Mutations in a minibinder against a Sphingomonas aurantiaca site-specific integrase

The target was a site-specific integrase from Sphingomonas aurantiaca, possibly a single domain of it.

Target sequence: MPKNLYVRAGIYWARFKVRGVEYRESLRTRSERVAVKRLALLREQVEDESVFGAAGPISWADAVVSWSQRISTAVGAQTYTRYLCSLRQVRGHFDQLSVQQISADVLKELIKARRRAGVKNATIRRDLTAVSSVLDNAADEGWISDNPAVGLNRRRIVPERIERDRSASGSVDRDGLPAPRPTCA

Starting binder sequence: MSREEEEEGLIAFLREQAEKPLRKLDEFKEEVLKKFGGGETLAFYIDLAKKNVSEFFEKQIEKVREEYKQ

Co-folded model of the target and the binder:
């Protein structure tokens, strides 16, 4: 009998441990040869924590989903909606990354990209607050050791006020229109 | 059992294993869309999480196909 297999009512079952957790699962076959191969595939699934949760690489999308499940009962509906609007605005910047790959340098690159796109500093700070909330949850889950957004000097990098030329009497916004409200809520 | 039948059986097994996590994500997506008016953004991230699940299982299927090419 190969290791980690047993027979129950003529059907092969898997029994093994990964990181202290015991798994018992039917391999749904009466063939030992097939059972050995199915066991190997099942072990690979359980060991790949990015898909099945636990301590491996966690994609940004998976971290956002985990965060949403936790935060949806912790804040009011308006606050939650504002967070989702910010997370919509940063779409594409982290989609190919795991949370473990989101360093302070990655966050600085986001800030630079948003500035090049003409986004106001107040909006960038709001977006970083939402990103930081997701990263706080990731740290609480143990996927990262600390929140890289906490180490940023946001007041120096994304100041709240911009000094203006005082000789200009007109306050012409080049857009001529108020900034569009986020529509992702 | 021929090698071709064994290969197809392993691939079918993998597709069955993928059904549960994808179904759980679909159920969460339905819940979010009902519960919050702003669920479009979260549904987007849930769809990306589903893509990650699908890609993982497609990689396992590819490994099986490579093993059976001999």
């Amino acid at each position: 009998m190969p290791k980690n297999l047993y027979v129950r009512a003529g059907i092969y079952w898997a029994r093994f441990k990964v990181r202290g957790v015991e798994y018992r699962e039917s391999l749904r076959t009466r063939s030992e040869r097939v059972a050995v191969k199915r066991l190997a595939l099942l072990r690979e699934q359980v060991e790949d924590e990015s898909v099945f949760g636990a301590a491996g690489p966690i994609s940004w999308a998976d971290a956002v989903v985990s965060w949403s499940q936790r935060i949806s009962t912790a804040v009011g509906a308006q606050t939650y909606t504002r967070y989702l609007c910010s997370l919509r605005q940063v779409r594409g910047h982290f989609d190919q990354l795991s949370v473990q790959q989101i360093s302070a340098d990655v966050l600085k690159e986001l800030i630079k990209a948003r500035r090049r796109a003409g986004v106001k500093n107040a909006t960038i700070r709001r977006d970083l607050t939402a990103v930081s909330s997701v990263l706080d949850n990731a740290a609480d889950e143990g996927w990262i050791s600390d929140n890289p957004a906490v180490g940023l000097n946001r007041r120096r990098i994304v100041p709240e006020r911009i000094e203006r030329d005082r000789s200009a009497s007109g306050s012409v916004d080049r857009d001529g229109l108020p900034a569009p409200r986020p529509t992702c809520a | 059992m021929s090698r071709e039948e064994e290969e197809e059986g392993l691939i079918a097994f993998l597709r069955e294993q993928a059904e549960k996590p994808l179904r759980k994500l679909d159920e969460f997506k339905e819940e979010v869309l009902k519960k919050f008016g702003g669920g479009e953004t979260l549904a987007f991230y849930i769809d990306l999480a589903k893509k990650n699940v699908s890609e993982f299982f497609e990689k396992q299927i590819e490994k099986v196909r490579e093993e059976y090419k001999q």

All structures and outcomes were computed, with each variant judged by its predicted interface and not by an assay.

The first variant carried Lys35Ile, in the binder's first helix, where the lysine had no steady target contact. Once it was introduced, the predicted interaction persisted essentially unaltered. Isoleucine made no steady contact either, suggesting that the charge mattered little. The starting design remained the reference, the best design so far.

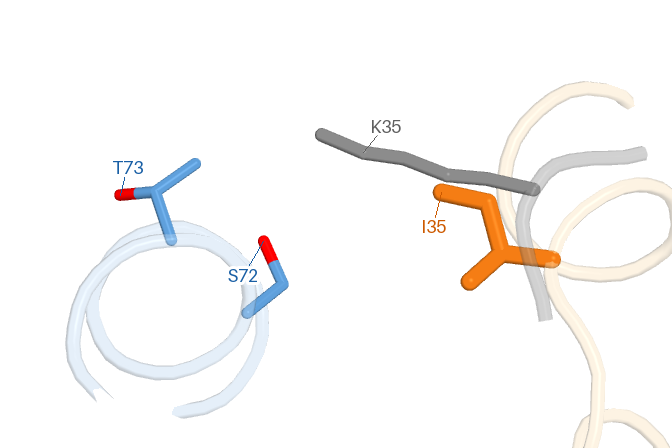
Lys35Ile near target Ser72 and Thr73, with the old side chain gray, the new one orange and target residues blue. Dashes in these pictures mark polar contacts in a single prediction; the text counts only contacts that most of the models share.

Gln17Leu replaced a first-helix glutamine that hydrogen-bonded to target Glu25 and Gln45. The modelled interaction suffered severely, and the mutation was discarded. The variant could not be placed on the target with confidence. A leucine side chain cannot form hydrogen bonds, so the loss probably reflected the removal of a polar anchor.

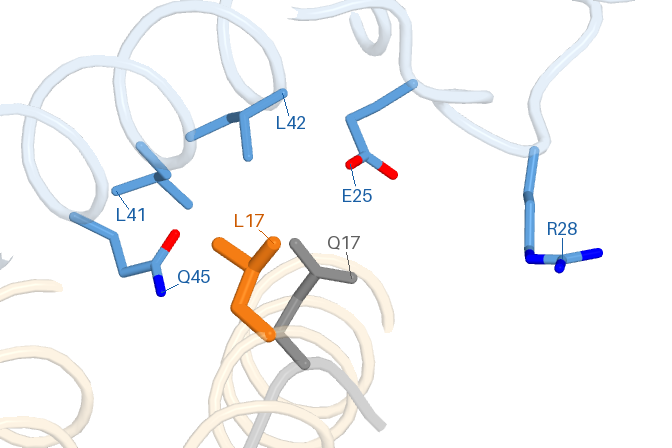
Gln17Leu with target Glu25, Arg28, Leu41, Leu42 and Gln45.

Glu7Lys reversed a charge early in the first helix, at a residue with no consistent target partner. It left the binder's predicted hold about as it was, and was not kept. Lys7 also found no partner. Elsewhere, binder Glu6 gained a salt bridge to target Lys37 and binder Phe13 met target Leu27, while binder Phe56 lost target Val51, to no apparent net effect.

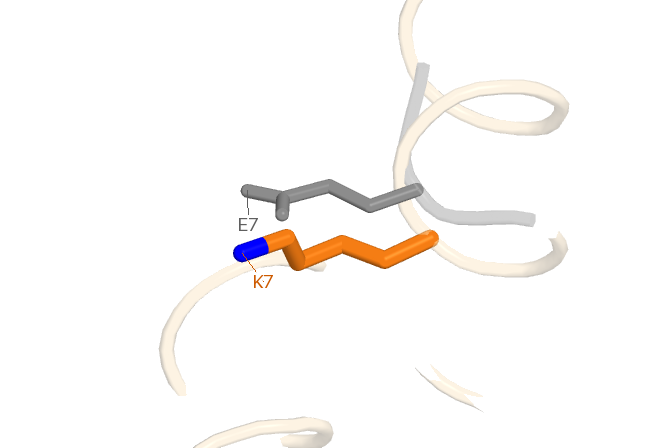
Glu7Lys, with no target residue close enough to be drawn.

Pro21Asp replaced a proline within the first helix that lacked steady contact with the target. It left the design a far stronger binder by prediction, and the variant became the reference. Asp21 made no steady contact itself. Binder Glu6 and Phe13 gained the same partners as in Glu7Lys, while binder Thr41 lost target Leu87 and binder Phe56 lost target Asp48 and Val51, so contacts did not explain the gain. Proline lacks the amide hydrogen used in helical hydrogen bonding, and its removal may have let the helix settle more favorably.

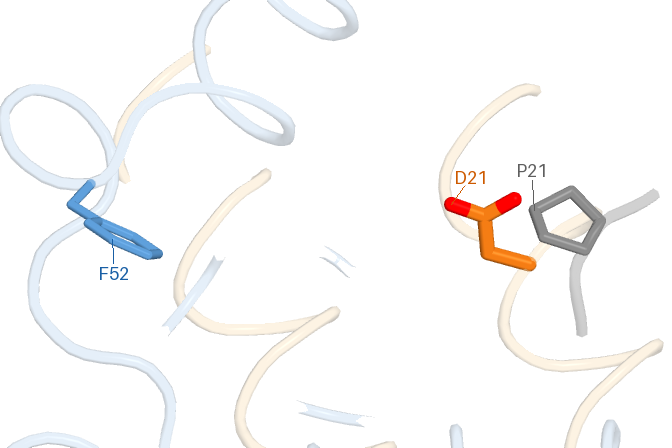
Pro21Asp with target Phe52.

Asn52Phe, in the second helix, replaced an asparagine that hydrogen-bonded to target Ser59 and Asp62. The computed result was a regression from the reference, and the mutation was dropped. The ring rested against Ser59 but made neither bond. Nearby, binder Tyr45 exchanged its hydrogen bond to target Trp60 for one to the backbone of target Leu87. Nonpolar packing seemed a poor substitute for an amide at this polar site.

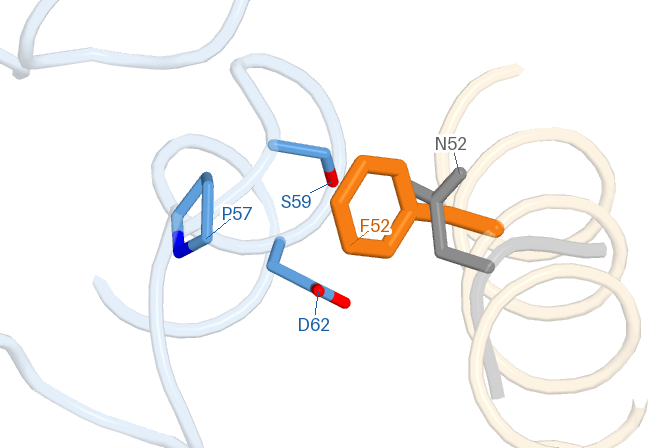
Asn52Phe with target Pro57, Ser59 and Asp62.

Leu10Ile altered a first-helix residue that lay against target Lys37. Predicted binding afterward was weaker, and leucine was retained. Isoleucine still touched Lys37, whose salt bridge passed from binder Glu6 to binder Glu67. These contacts offered no clear explanation, although isoleucine branches closer to the backbone and may have suited the helix or its packing less well.

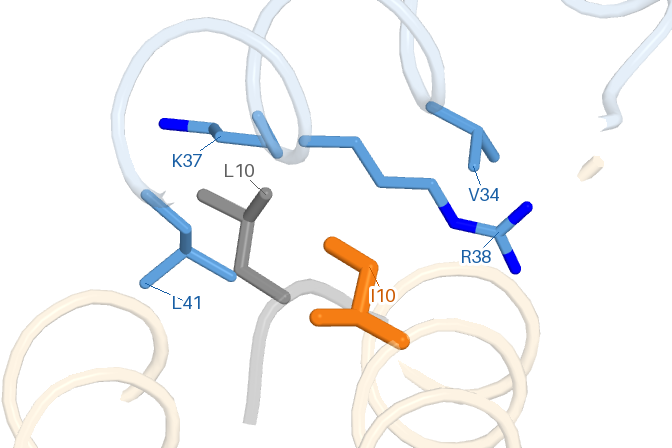
Leu10Ile with target Val34, Lys37, Arg38 and Leu41.

Gly37Thr added a side chain in the loop between the binder's helices, where glycine only grazed target Thr81 and Leu84. With it, the modelled interaction strengthened, and this variant, which also carried Asp21, became the reference. The threonine packed against target Thr81, and binder Thr41 regained target Leu87. A small side chain probably filled unused space, and may also have stiffened the loop.

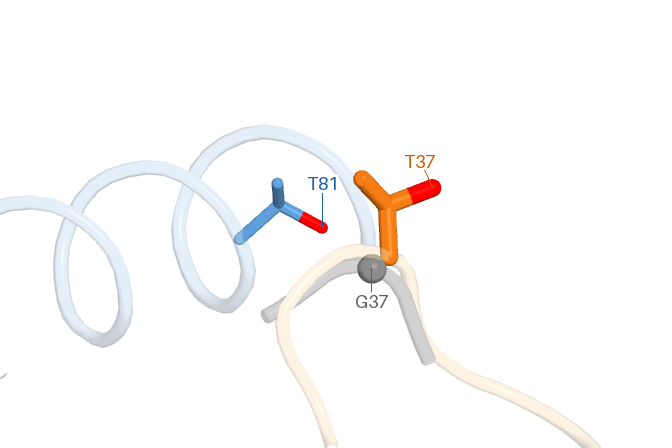
Gly37Thr with target Thr81.

Gly9Leu replaced a first-helix glycine whose backbone hydrogen-bonded to target Arg38. The predicted interaction was largely unaffected, and the reference stood. Leucine leaned on target Val34 in place of that bond, and binder Lys24 and Lys59 reached Gly176 and Cys184, respectively, near the target's C-terminus. The added contacts may merely have offset the lost bond.

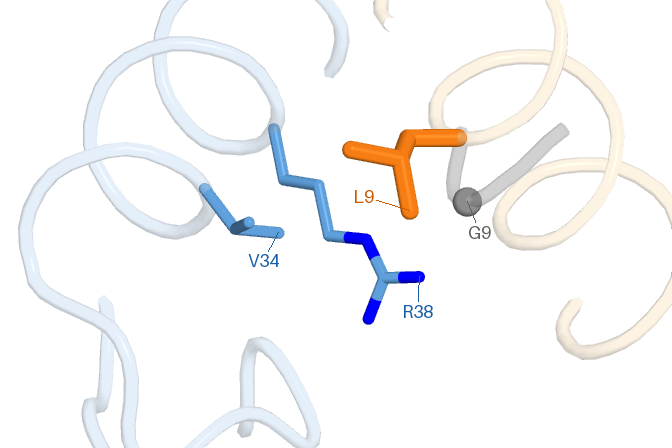
Gly9Leu with target Val34 and Arg38.

Glu31Leu removed a first-helix charge that had no lasting contact with the target. It left the computed hold much as before and was not adopted. Leucine likewise engaged nothing steadily, so the added hydrophobic surface presumably had no target surface to bury against.

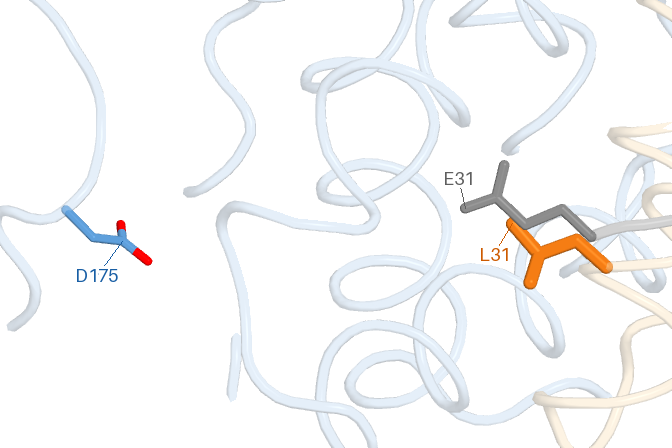
Glu31Leu with target Asp175.

Val32Tyr enlarged the neighboring residue, which also had no steady target contact. It left the design a much weaker predicted binder and was rejected. The tyrosine reached target Tyr80 and Leu84, and binder Tyr68 gained a hydrogen bond to target Lys37, but binder Thr41 lost target Leu87. The ring may have crowded a patch already served by the binder's loop and the start of its second helix.

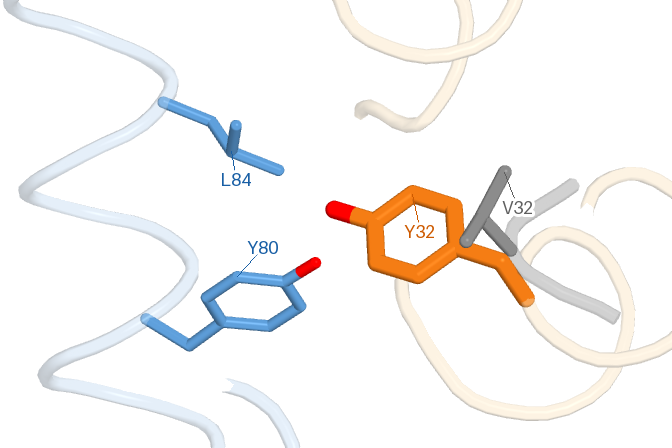
Val32Tyr with target Tyr80 and Leu84.

Ile46Tyr changed a second-helix residue that only brushed target Val65. The prediction was a large regression from the reference, which was therefore kept. Tyrosine packed against Val65 and hydrogen-bonded to target Ser68. However, binder Phe28 lost Ser68, binder Thr37 lost target Thr81, and binder Gln17 switched its hydrogen bond from target Gln45 to Glu25. Such scattered changes suggested that the bulkier residue had shifted the binder's seating.

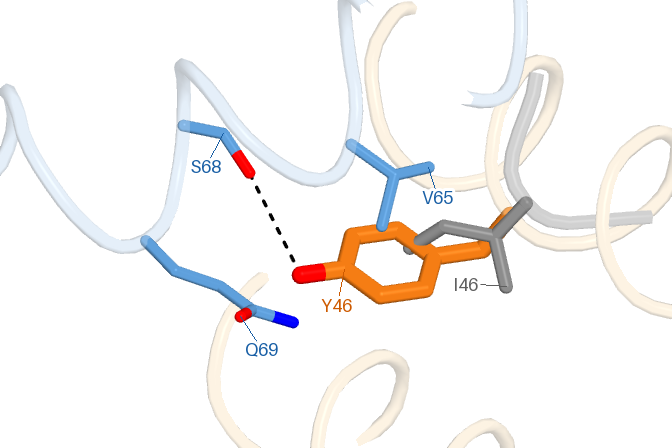
Ile46Tyr with target Val65, Ser68 and Gln69.

Ala12Glu introduced a charge in the first helix, where alanine had no regular target partner. Predicted binding was about the same, and the mutation was not carried forward. The glutamate also made no steady contact, consistent with a position away from the interface.

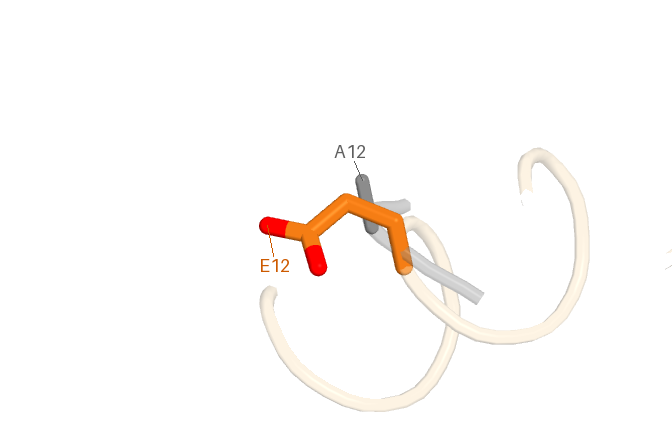
Ala12Glu, with no target residue near enough to be shown.

Leu48Ile altered a second-helix residue that rested on target Ala61. After this substitution, the modelled interaction persisted with little change, and the reference stood. Isoleucine kept the contact with Ala61, which apparently accepted either aliphatic shape.

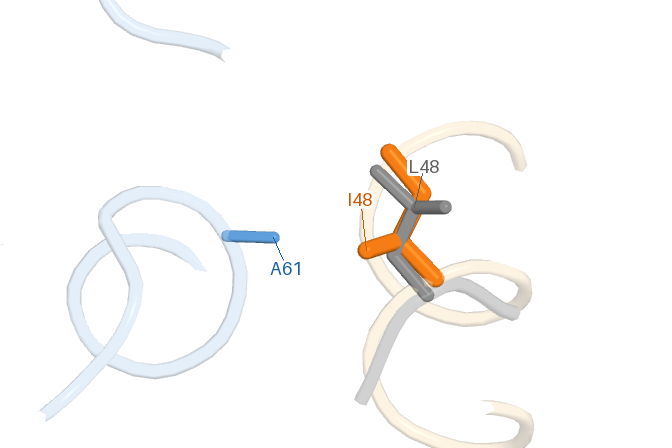
Leu48Ile with target Ala61.

Tyr45Trp replaced a second-helix tyrosine that hydrogen-bonded to target Trp60 and nestled against Trp60, Ala61, Val64 and Arg91. The predicted interaction was essentially unaffected, and tyrosine was retained. Tryptophan kept Ala61, Val64 and Arg91, lost Trp60, and hydrogen-bonded to target Asp95. It also touched target Leu87, which binder Thr41 gave up. The site seemed to accommodate either large ring bearing a hydrogen-bond donor.

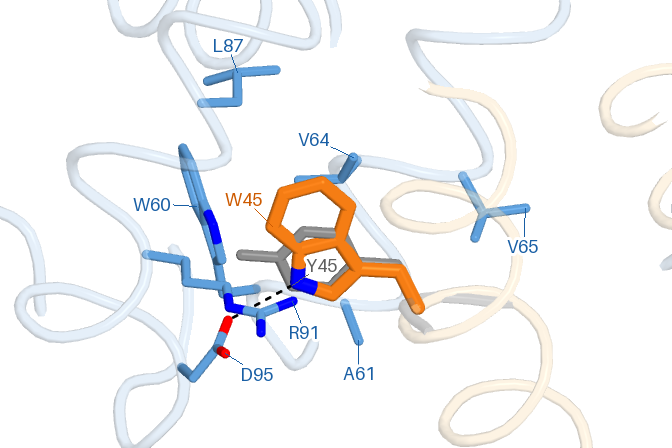
Tyr45Trp with target Trp60, Ala61, Val64, Val65, Leu87, Arg91 and Asp95.

Asn52Leu put an aliphatic side chain in place of the asparagine bonded to target Ser59 and Asp62. It left the predicted hold far looser and was discarded. No reliable binding arrangement emerged. Like phenylalanine, leucine could not supply the amide's hydrogen bonds, the likeliest reason that both fared poorly.

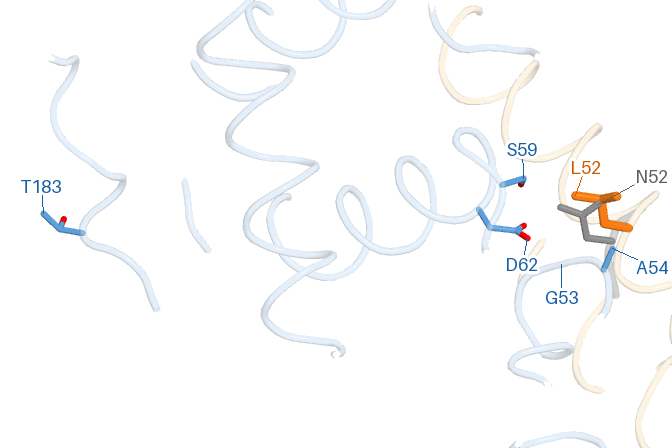
Asn52Leu with target Gly53, Ala54, Ser59, Asp62 and Thr183.

The best design overall combined Pro21Asp and Gly37Thr. Its interface was modelled with confidence, and it was predicted to bind far better than the starting design.

Final binder sequence: MSREEEEEGLIAFLREQAEKDLRKLDEFKEEVLKKFTGGETLAFYIDLAKKNVSEFFEKQIEKVREEYKQ

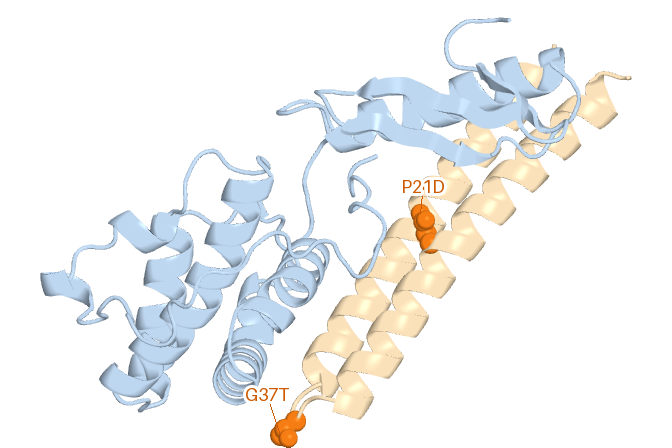
The final complex, with the target pale blue, the binder pale orange and the side chains at Asp21 and Thr37 as orange spheres.

Taken together, the predictions favored polar anchors at binder positions 17 and 52: glutamine facing target Gln45, and asparagine facing target Ser59 and Asp62. They favored a large aromatic residue at 45 against target Ala61, Val64 and Arg91, leucine or isoleucine at 48 on target Ala61, and leucine at 10 on target Lys37. Threonine was preferred to glycine at 37, beside target Thr81, and aspartate to proline at 21.

The modelled interface also rested on positions that were never varied. Binder Phe13, Leu14, Phe28, Phe36, Thr41, Leu42, Phe44 and Phe56 supplied packing, while binder Glu6, Glu16, Lys20 and Lys63 formed salt bridges with target Arg33, Arg28, Glu25 and Glu44, respectively. The substitutions tried at binder positions 7, 9, 12, 31 and 35 made little difference. The predictions argued against hydrophobic replacements for the polar anchors, isoleucine at 10, and tyrosine in place of the smaller aliphatic residues at 32 and 46, even though it made new contacts with the target.